Improving an antibody Fv against the DNA polymerase III theta subunit

Target, the DNA polymerase III theta subunit (residues unprefixed below): MTQNLANWPQEEKDKVNVDLAAAGVAFKERYNMPVIAEMVEREQPEALRDWFRQRLTQYRQASLSLSRLPYEPKLK

Starting Fv (heavy chain H: and light chain L:, each numbered sequentially): VH: QVQLVQSGAEVKKTGSSVKVSCKASGYNFITDNIHWVRQAPGQALEWMGHFLPVFGAVKYNDKFKGRVTLTVDRSMSTAYMELSSLRSEDTAMYYCKTDKPLSDYWGQGTMVTVSS VL: DIVMTQSPDSLAVSLGERATINCKSSQSLFDSKLNLNLLTWYQQKPGQPPKLLIYWASTRVSGVPDRFSGSGSGTDFTLTISSLQAEDVAVYYCQNILSVPHTFGQGTKVEIK

Structure prediction before any mutation:
């Protein structure tokens, strides 16, 4: 089945967008990029802020598998 | 209703490859992480790797030394695990599973039997 | 790689008695930023896929009976079944979810004595 959001109920589309916002916060935090999680949360629809917080915790955990900042190659 | 349905059992010869599919329904396949875990008969569970679609990242257990390839076809809502250069010790039940701490869904398993 | 070692390998317990399964990791599973111990417990009954019981060391999945509890921190973790039931006969696995590879323990088989 195609993951075409145009055919989904609006509620499911909104949850996907909230998921992507939460993942973006976790990514930026993992790579020490500027982000304020509370500001991103306030940008989400009020009814989905609990969903945002739940997903953010899950993505923060998942981001632990990403490499931290790139390391310089060892000099010979 | 979340379901992960895997492809059927495979019988393979050593040196060949196998590709197991995991078709997802009833959940968001765009953002959900997929893990692959195997279990040789009578043995412990063994983590093979995971695909993190939102991060665009794939991580593998180095034990497999590049023999494992994990892919996703979003148009088909299907994850794939391909294991190459099969050995008899690769005989196992292969599972796909989600990476959601609040809920956990497993495929029914795919038995792969590798013989000479 | 983080090595996960369970004890005992098998355990026979009378119905209604307490079953205790230990899991030790070769490195701490505590993440200070998340303030979580990143360990999961699975139950696997014969002929079935594993089932998640407890995540983050002590958080029970919805629908898992209250007799199952997880405790511990750092490198030492325990799964306790406070009153063993017949349907609890299974193999139990702990898993590191702090770092790749997400290694499992070798499993603990629980049987009725």
């Amino acid at each position: 089945m195609t993951q075409n959001l145009a055919n989904w109920p609006q509620e499911e589309k909104d949850k996907v967008n909230v998921d992507l916002a939460a993942a973006g916060v976790a990514f930026k935090e993992r790579y020490n990029m500027p982000v304020i999680a509370e500001m991103v949360e306030r940008e989400q629809p009020e009814a989905l802020r609990d969903w945002f917080r739940q997903r953010l915790t899950q993505y923060r955990q998942a981001s632990l598998s990403l490499s931290r900042l790139p390391y310089e190659p060892k000099l010979k | 209703q979340v379901q992960l349905v895997q492809s059927g059992a495979e019988v393979k010869k050593t040196g060949s490859s196998v590709k197991v599919s995991c078709k997802a329904s009833g959940y968001n396949f765009i953002t959900d992480n997929i893990h692959w875990v195997r279990q040789a008969p009578g043995q412990a569970l063994e983590w093979m790797g995971h695909f993190l679609p939102v991060f665009g990242a794939v991580k593998y257990n180095d034990k497999f030394k590049g023999r494992v390839t994990l892919t996703v076809d979003r148009s088909m809502s299907t994850a794939y695990m391909e294991l190459s250069s099969l050995r008899s010790e690769d005989t196992a039940m292969y599972y796909c599973k989600t990476d959601k701490p609040l809920s956990d869904y497993w495929g029914q398993g795919t038995m792969v039997t590798v013989s000479s | 790689d983080i090595v996960m070692t369970q004890s005992p390998d098998s355990l026979a317990v009378s119905l209604g008695e307490r079953a205790t399964i230990n899991c030790k990791s070769s490195q701490s599973l505590f993440d200070s930023k998340l303030n979580l111990n990143l360990l999961t417990w699975y139950q696997q009954k014969p002929g079935q896929p594993p089932k998640l019981l407890i995540y983050w060391a002590s958080t029970r999945v919805s629908g898992v009976p209250d007799r199952f509890s997880g405790s511990g921190s750092g490198t030492d973790f325990t799964l306790t079944i406070s009153s063993l039931q017949a349907e609890d006969v299974a193999v139990y696995y702990c898993q590191n979810i702090l770092s790749v590879p997400h290694t499992f323990g070798q499993g603990t088989k629980v049987e009725i004595k």

Nothing here is measured; all structures and binding effects are computed predictions.

Round 1. H:L52F + L:L38D + L:I97Y. In CDR-H2, H:L52 grazes A62 and S65, while L:L38 (CDR-L1) and L:I97 (CDR-L3) lie against Q61. Against the running best, the starting design, the variant loses heavily on predicted affinity. No reliable pose emerges. Added bulk or a new charge may disturb the fit around Q61, but the three effects cannot be separated.

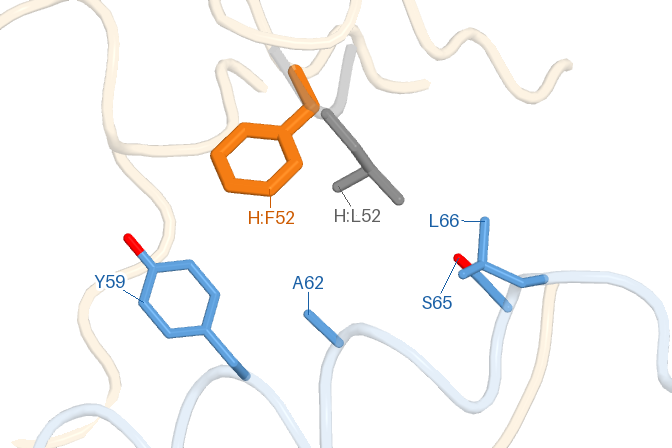
H:L52F near target Y59, A62, S65 and L66, with the old side chain gray, the new one orange and target residues blue. Dashes in these pictures mark polar contacts in a single prediction; only those that persist from model to model count as bonds in the text.

Round 2. H:F55I. The CDR-H2 phenylalanine nestles among A23, F27, Y59, A62, S63 and L66. The variant is predicted to bind the target far worse. Its placement becomes uncertain. Isoleucine is also hydrophobic, so this patch probably needs the reach and flat shape of the ring.

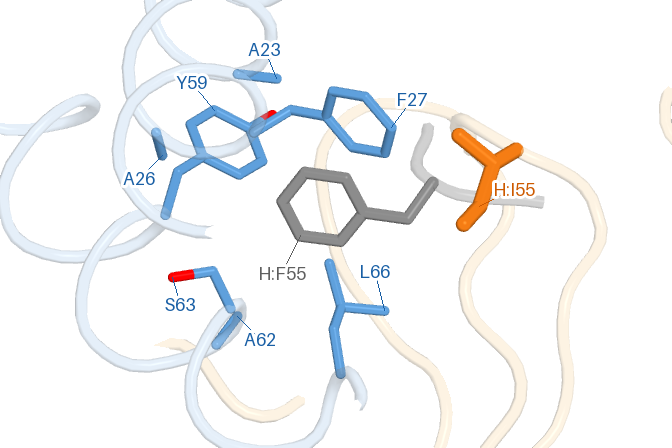
H:F55I overlaid on the earlier pose, among target A23, F27, Y59 and L66.

Round 3. H:T31Y. This CDR-H1 threonine hydrogen-bonds to D19 and rests against D19 and L20. From what the model says, the substitution likely diminishes binding sharply. The complex has no dependable arrangement. Tyrosine keeps a hydroxyl but is presumably too large for a site that suits threonine.

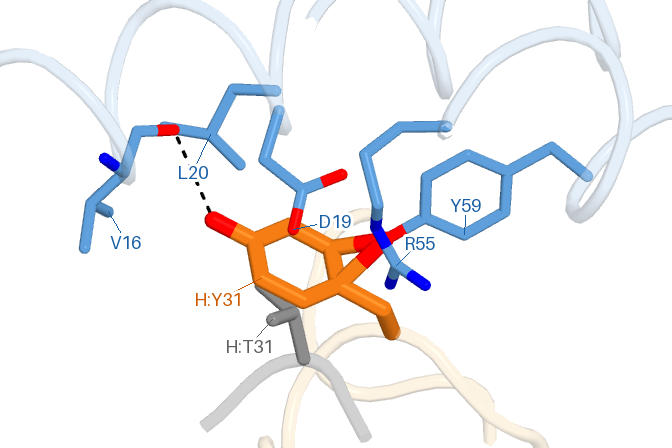
H:T31Y beside target D19, L20 and R55.

Round 4. H:I30L + H:F55A. H:I30 in CDR-H1 touches L5, and H:F55 fills its hydrophobic patch. In the modelled complex, the variant binds much less favorably than the running best. No clear pose results. Given round 2, removing the ring could suffice to explain this, leaving the effect of H:I30L unknown.

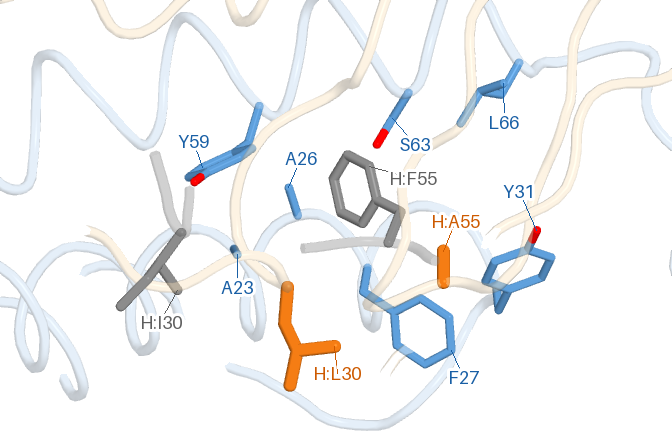
H:I30L + H:F55A, shown with target A23, F27, Y59 and L66.

Round 5. H:I30F + H:F55V. The same two residues change, the first contacting L5 and the second the patch around F27 and Y59. Following these substitutions, the complex shows severely impaired predicted binding. The binder again lacks a trustworthy position. Valine probably underfills the patch, and a ring added at H:30 does not rescue it.

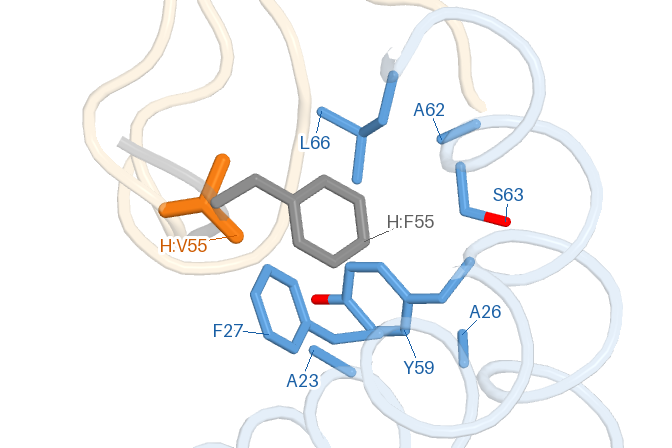
H:F55V overlaid on the earlier pose, near target A23, F27, Y59 and L66.

Round 6. H:K100L + L:I97V. H:K100 in CDR-H3 only brushes R55, and L:I97 sits against Q61. At a first computed look, the pair seems to hurt binding badly. There is no convincing pose to inspect. Valine may pack less well against Q61, though neither substitution is isolated here.

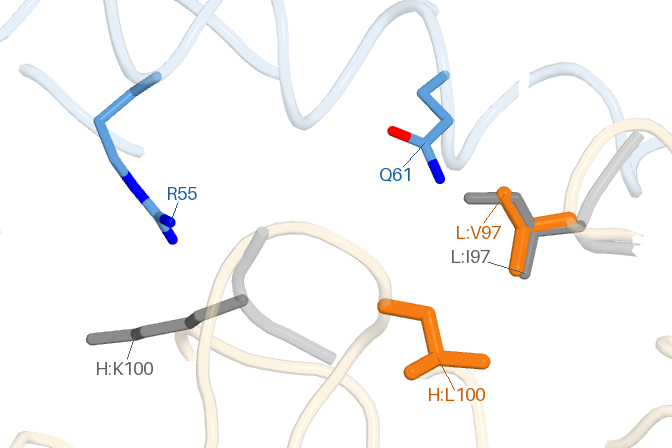
H:K100L + L:I97V overlaid on the earlier pose, with target R55 and Q61.

Round 7. H:D32Y + H:L102G. H:D32 in CDR-H1 forms a salt bridge with R55, and H:L102 in CDR-H3 skims Q54. Against the running best, the variant loses on predicted affinity. Its pose is unresolved. Tyrosine might crowd the site or glycine might loosen the loop, but no contacts are available to decide.

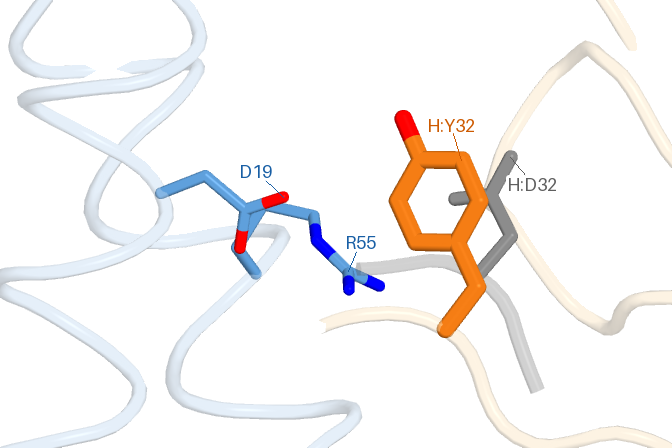
H:D32Y beside target D19 and R55.

Round 8. H:D99E + H:P101A + L:D31E. In CDR-H3, H:D99 has no stable target contact and H:P101 leans on Q58; L:D31 in CDR-L1 grazes L64. The variant is predicted to bind the target better and becomes the running best. H:E99 just reaches R55, H:A101 meets W51, L:E31 packs against L64, and the unchanged H:L102 picks up Q58. The glutamates keep their charge while reaching further, and removing proline may let the loop resettle. The credit belongs to the set.

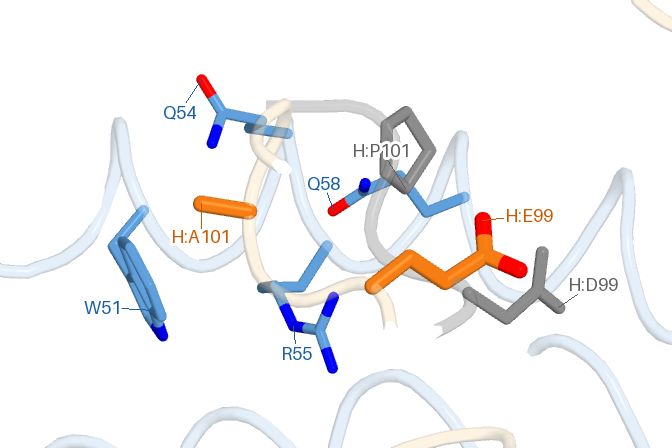
H:D99E and H:P101A near target W51, Q54, R55 and Q58, with the old binder overlaid on the new pose.

Round 9. H:N28S + H:D32L. In CDR-H1, H:N28 rests on W8, while H:D32 by now only brushes R55. From what the model says, the pair likely enhances binding, and both are carried forward. H:S28 contacts V16, and H:L32 makes no lasting target contact. Neighboring H:Y27 gains V16 and a hydrogen bond to D19, while H:T31 loses its own bond to D19 and H:F55 leaves A62. The benefit plausibly comes from a repositioned loop, and the original salt bridge appears dispensable in this background.

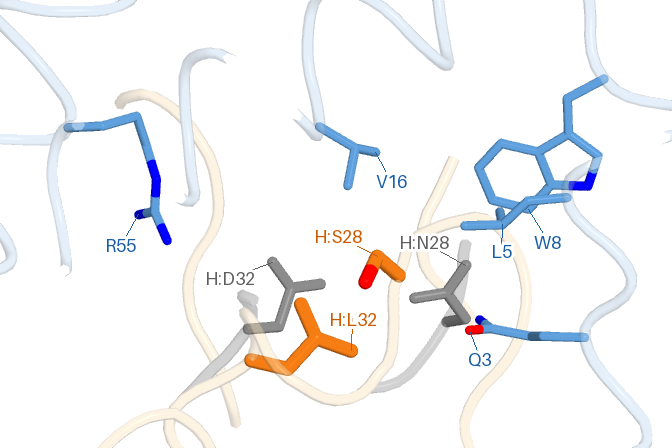
H:N28S + H:D32L, shown with target W8, V16 and R55.

Round 10. H:L52F + H:L102F + L:I97L. H:L52 lightly touches A62, S65 and L66, H:L102 lies against Q54, and L:I97 against Q61. In the modelled complex, the variant binds less favorably than the running best. H:F52 packs against Y59 and A62 and H:F102 keeps Q54, but L:L97 only skims Q61 and S65. The pose shifts, H:H50 loses its hydrogen bond to S65, and H:F55 trades A23 for A26. The new packing seems to cost more elsewhere than it gains.

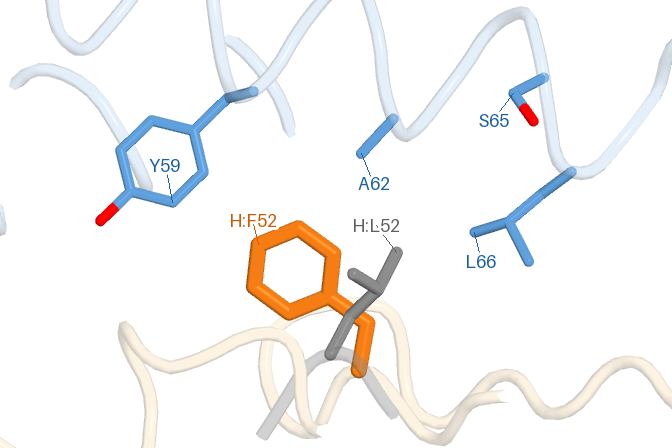
H:L52F among target Y59, A62, S65 and L66.

Round 11. H:L102R. The leucine rests against Q54. Following the substitution, the complex shows essentially unchanged predicted binding, so leucine stays. Arginine makes only glancing contact with Q54, which suggests that close packing there contributes little.

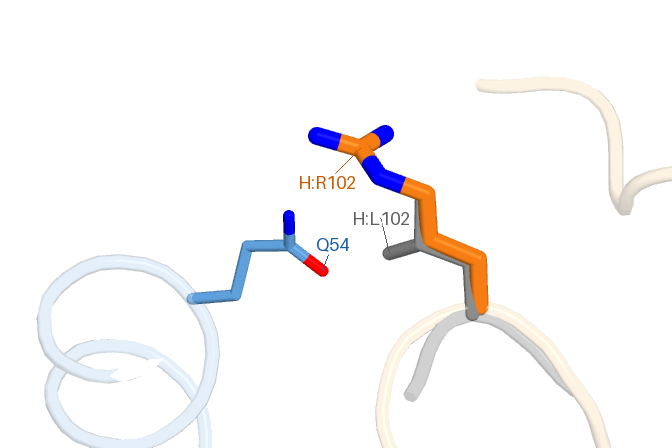
H:L102R next to target Q54.

Round 12. H:F29Y. This CDR-H1 residue makes a backbone hydrogen bond to Q3. On a quick reading of the prediction, the substitution seems to hurt binding. Tyrosine scarcely reaches Q3, and both H:Y27 and H:S28 lose V16, although H:S28 gains W8 and CDR-H2 gains L20 and A62. The added hydroxyl may displace the loop, showing how a side chain can matter even when the contact runs through the backbone.

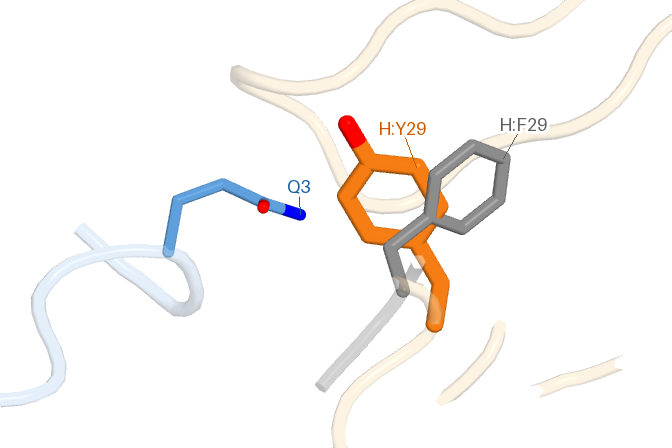
H:F29Y next to target Q3.

Round 13. H:F29V + H:F55Y + L:L38R. H:F29 bonds to Q3, H:F55 contacts A23, F27, Y59 and L66, and L:L38 touches Q61. Against the running best, the variant loses by a wide margin on predicted affinity. No credible pose is found. A hydroxyl in the hydrophobic patch, a less supported CDR-H1 or a charge beside Q61 could each contribute.

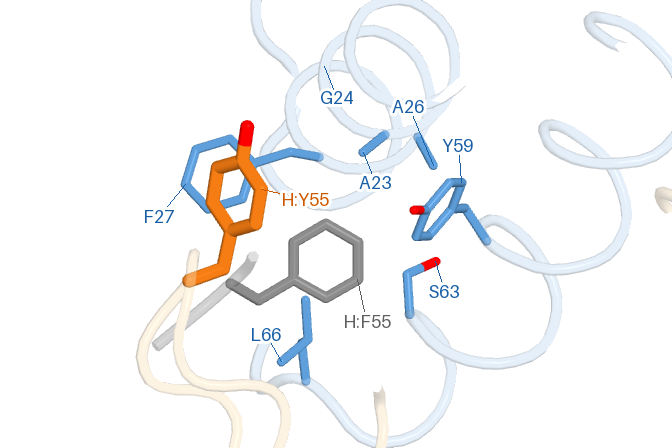
H:F55Y overlaid on the earlier pose, among target A23, F27, Y59 and L66.

Round 14. H:T31Y + H:F55Y + L:I97R. H:T31 lies against D19 and L20 and makes a backbone hydrogen bond to R55; H:F55 occupies its patch, and L:I97 contacts Q61. The variant is expected to bind the target far worse. The binder cannot be placed with confidence. H:T31Y was already costly alone in round 3, so this says little about the other two substitutions.

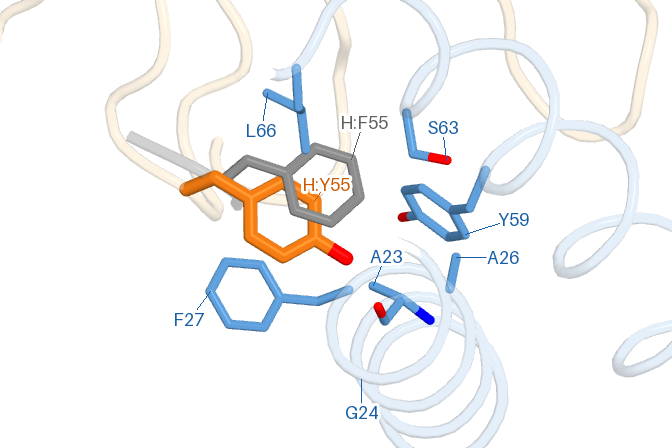
H:F55Y overlaid on the earlier pose, with target A23, G24, F27 and Y59.

Round 15. H:K100L. The lysine now packs against W51. From what the model says, the substitution likely enhances binding, and it joins the running best. Leucine contacts both W51 and R55. H:Y27 adds packing with D19 and W51, and H:L52 reaches Y59, while H:V54 loses Y59 and both H:A101 and L:W56 lose contacts with Q58. Leucine probably suits the tryptophan ring and removes a positive charge near R55. The loss in round 6 may therefore reflect L:I97V or the earlier loop sequences.

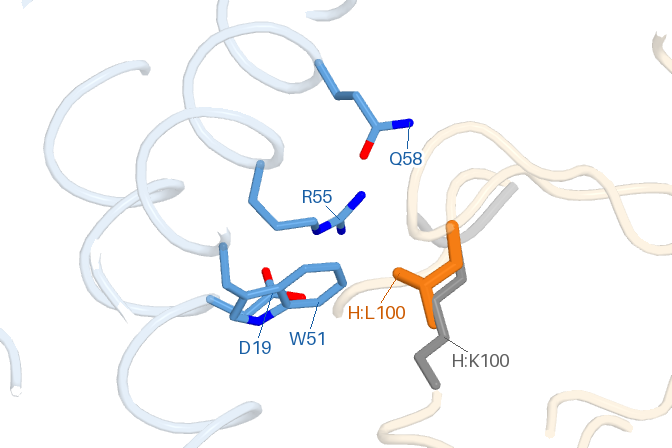
H:K100L beside target W51, R55 and Q58.

Round 16. H:A57S. This CDR-H2 alanine just grazes L66. In the modelled complex, the variant binds about as favorably as the running best, and alanine stays. Serine touches L66 just as lightly. Elsewhere, H:T31 and H:K59 gain hydrogen bonds to Y59 and S67, while H:Y27 loses W51 and H:L52 loses Y59. These changes may roughly cancel.

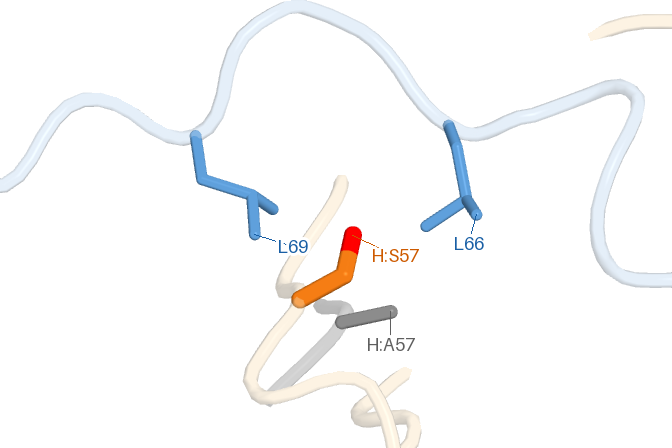
H:A57S near target L66 and L69.

The best design overall comes from round 15 and carries H:N28S + H:D32L + H:D99E + H:K100L + H:P101A + L:D31E. It is predicted to bind far better than the start, with moderate confidence in its interface.

Final sequence: VH: QVQLVQSGAEVKKTGSSVKVSCKASGYSFITLNIHWVRQAPGQALEWMGHFLPVFGAVKYNDKFKGRVTLTVDRSMSTAYMELSSLRSEDTAMYYCKTELALSDYWGQGTMVTVSS VL: DIVMTQSPDSLAVSLGERATINCKSSQSLFESKLNLNLLTWYQQKPGQPPKLLIYWASTRVSGVPDRFSGSGSGTDFTLTISSLQAEDVAVYYCQNILSVPHTFGQGTKVEIK

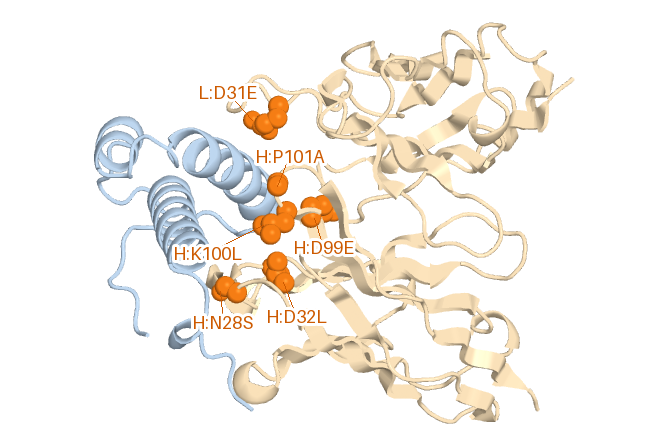
The final complex, with the target pale blue, the binder pale orange and the side chains that differ from the start as orange spheres.

For this target, the predictions favor phenylalanine at H:55, set among A23, F27, Y59, S63 and L66. Every variant replacing it fares far worse, although only isoleucine is tried alone. They also favor leucine over lysine at H:100 against W51 and R55, at least once the neighboring substitutions are in place. In CDR-H1, the favored arrangement has H:Y27 on V16, D19 and W51, a small H:S28 on V16, H:F29 bonding to Q3 through the backbone, and a compact H:T31 against D19 and L20.

On the light chain, the preferred design surrounds Q61 with L:L34, L:L38, L:W56 and L:I97, and rests L:E31 on L64. Variants changing L:38 or L:97 all lose in the predictions, but always alongside other substitutions, so keeping these aliphatic residues is a precaution. H:57 tolerates serine and H:102 arginine, without predicted gain. The predictions argue against tyrosine at H:29 or H:31, against shrinking H:55, and, more tentatively, against extra bulk that shifts the whole pose.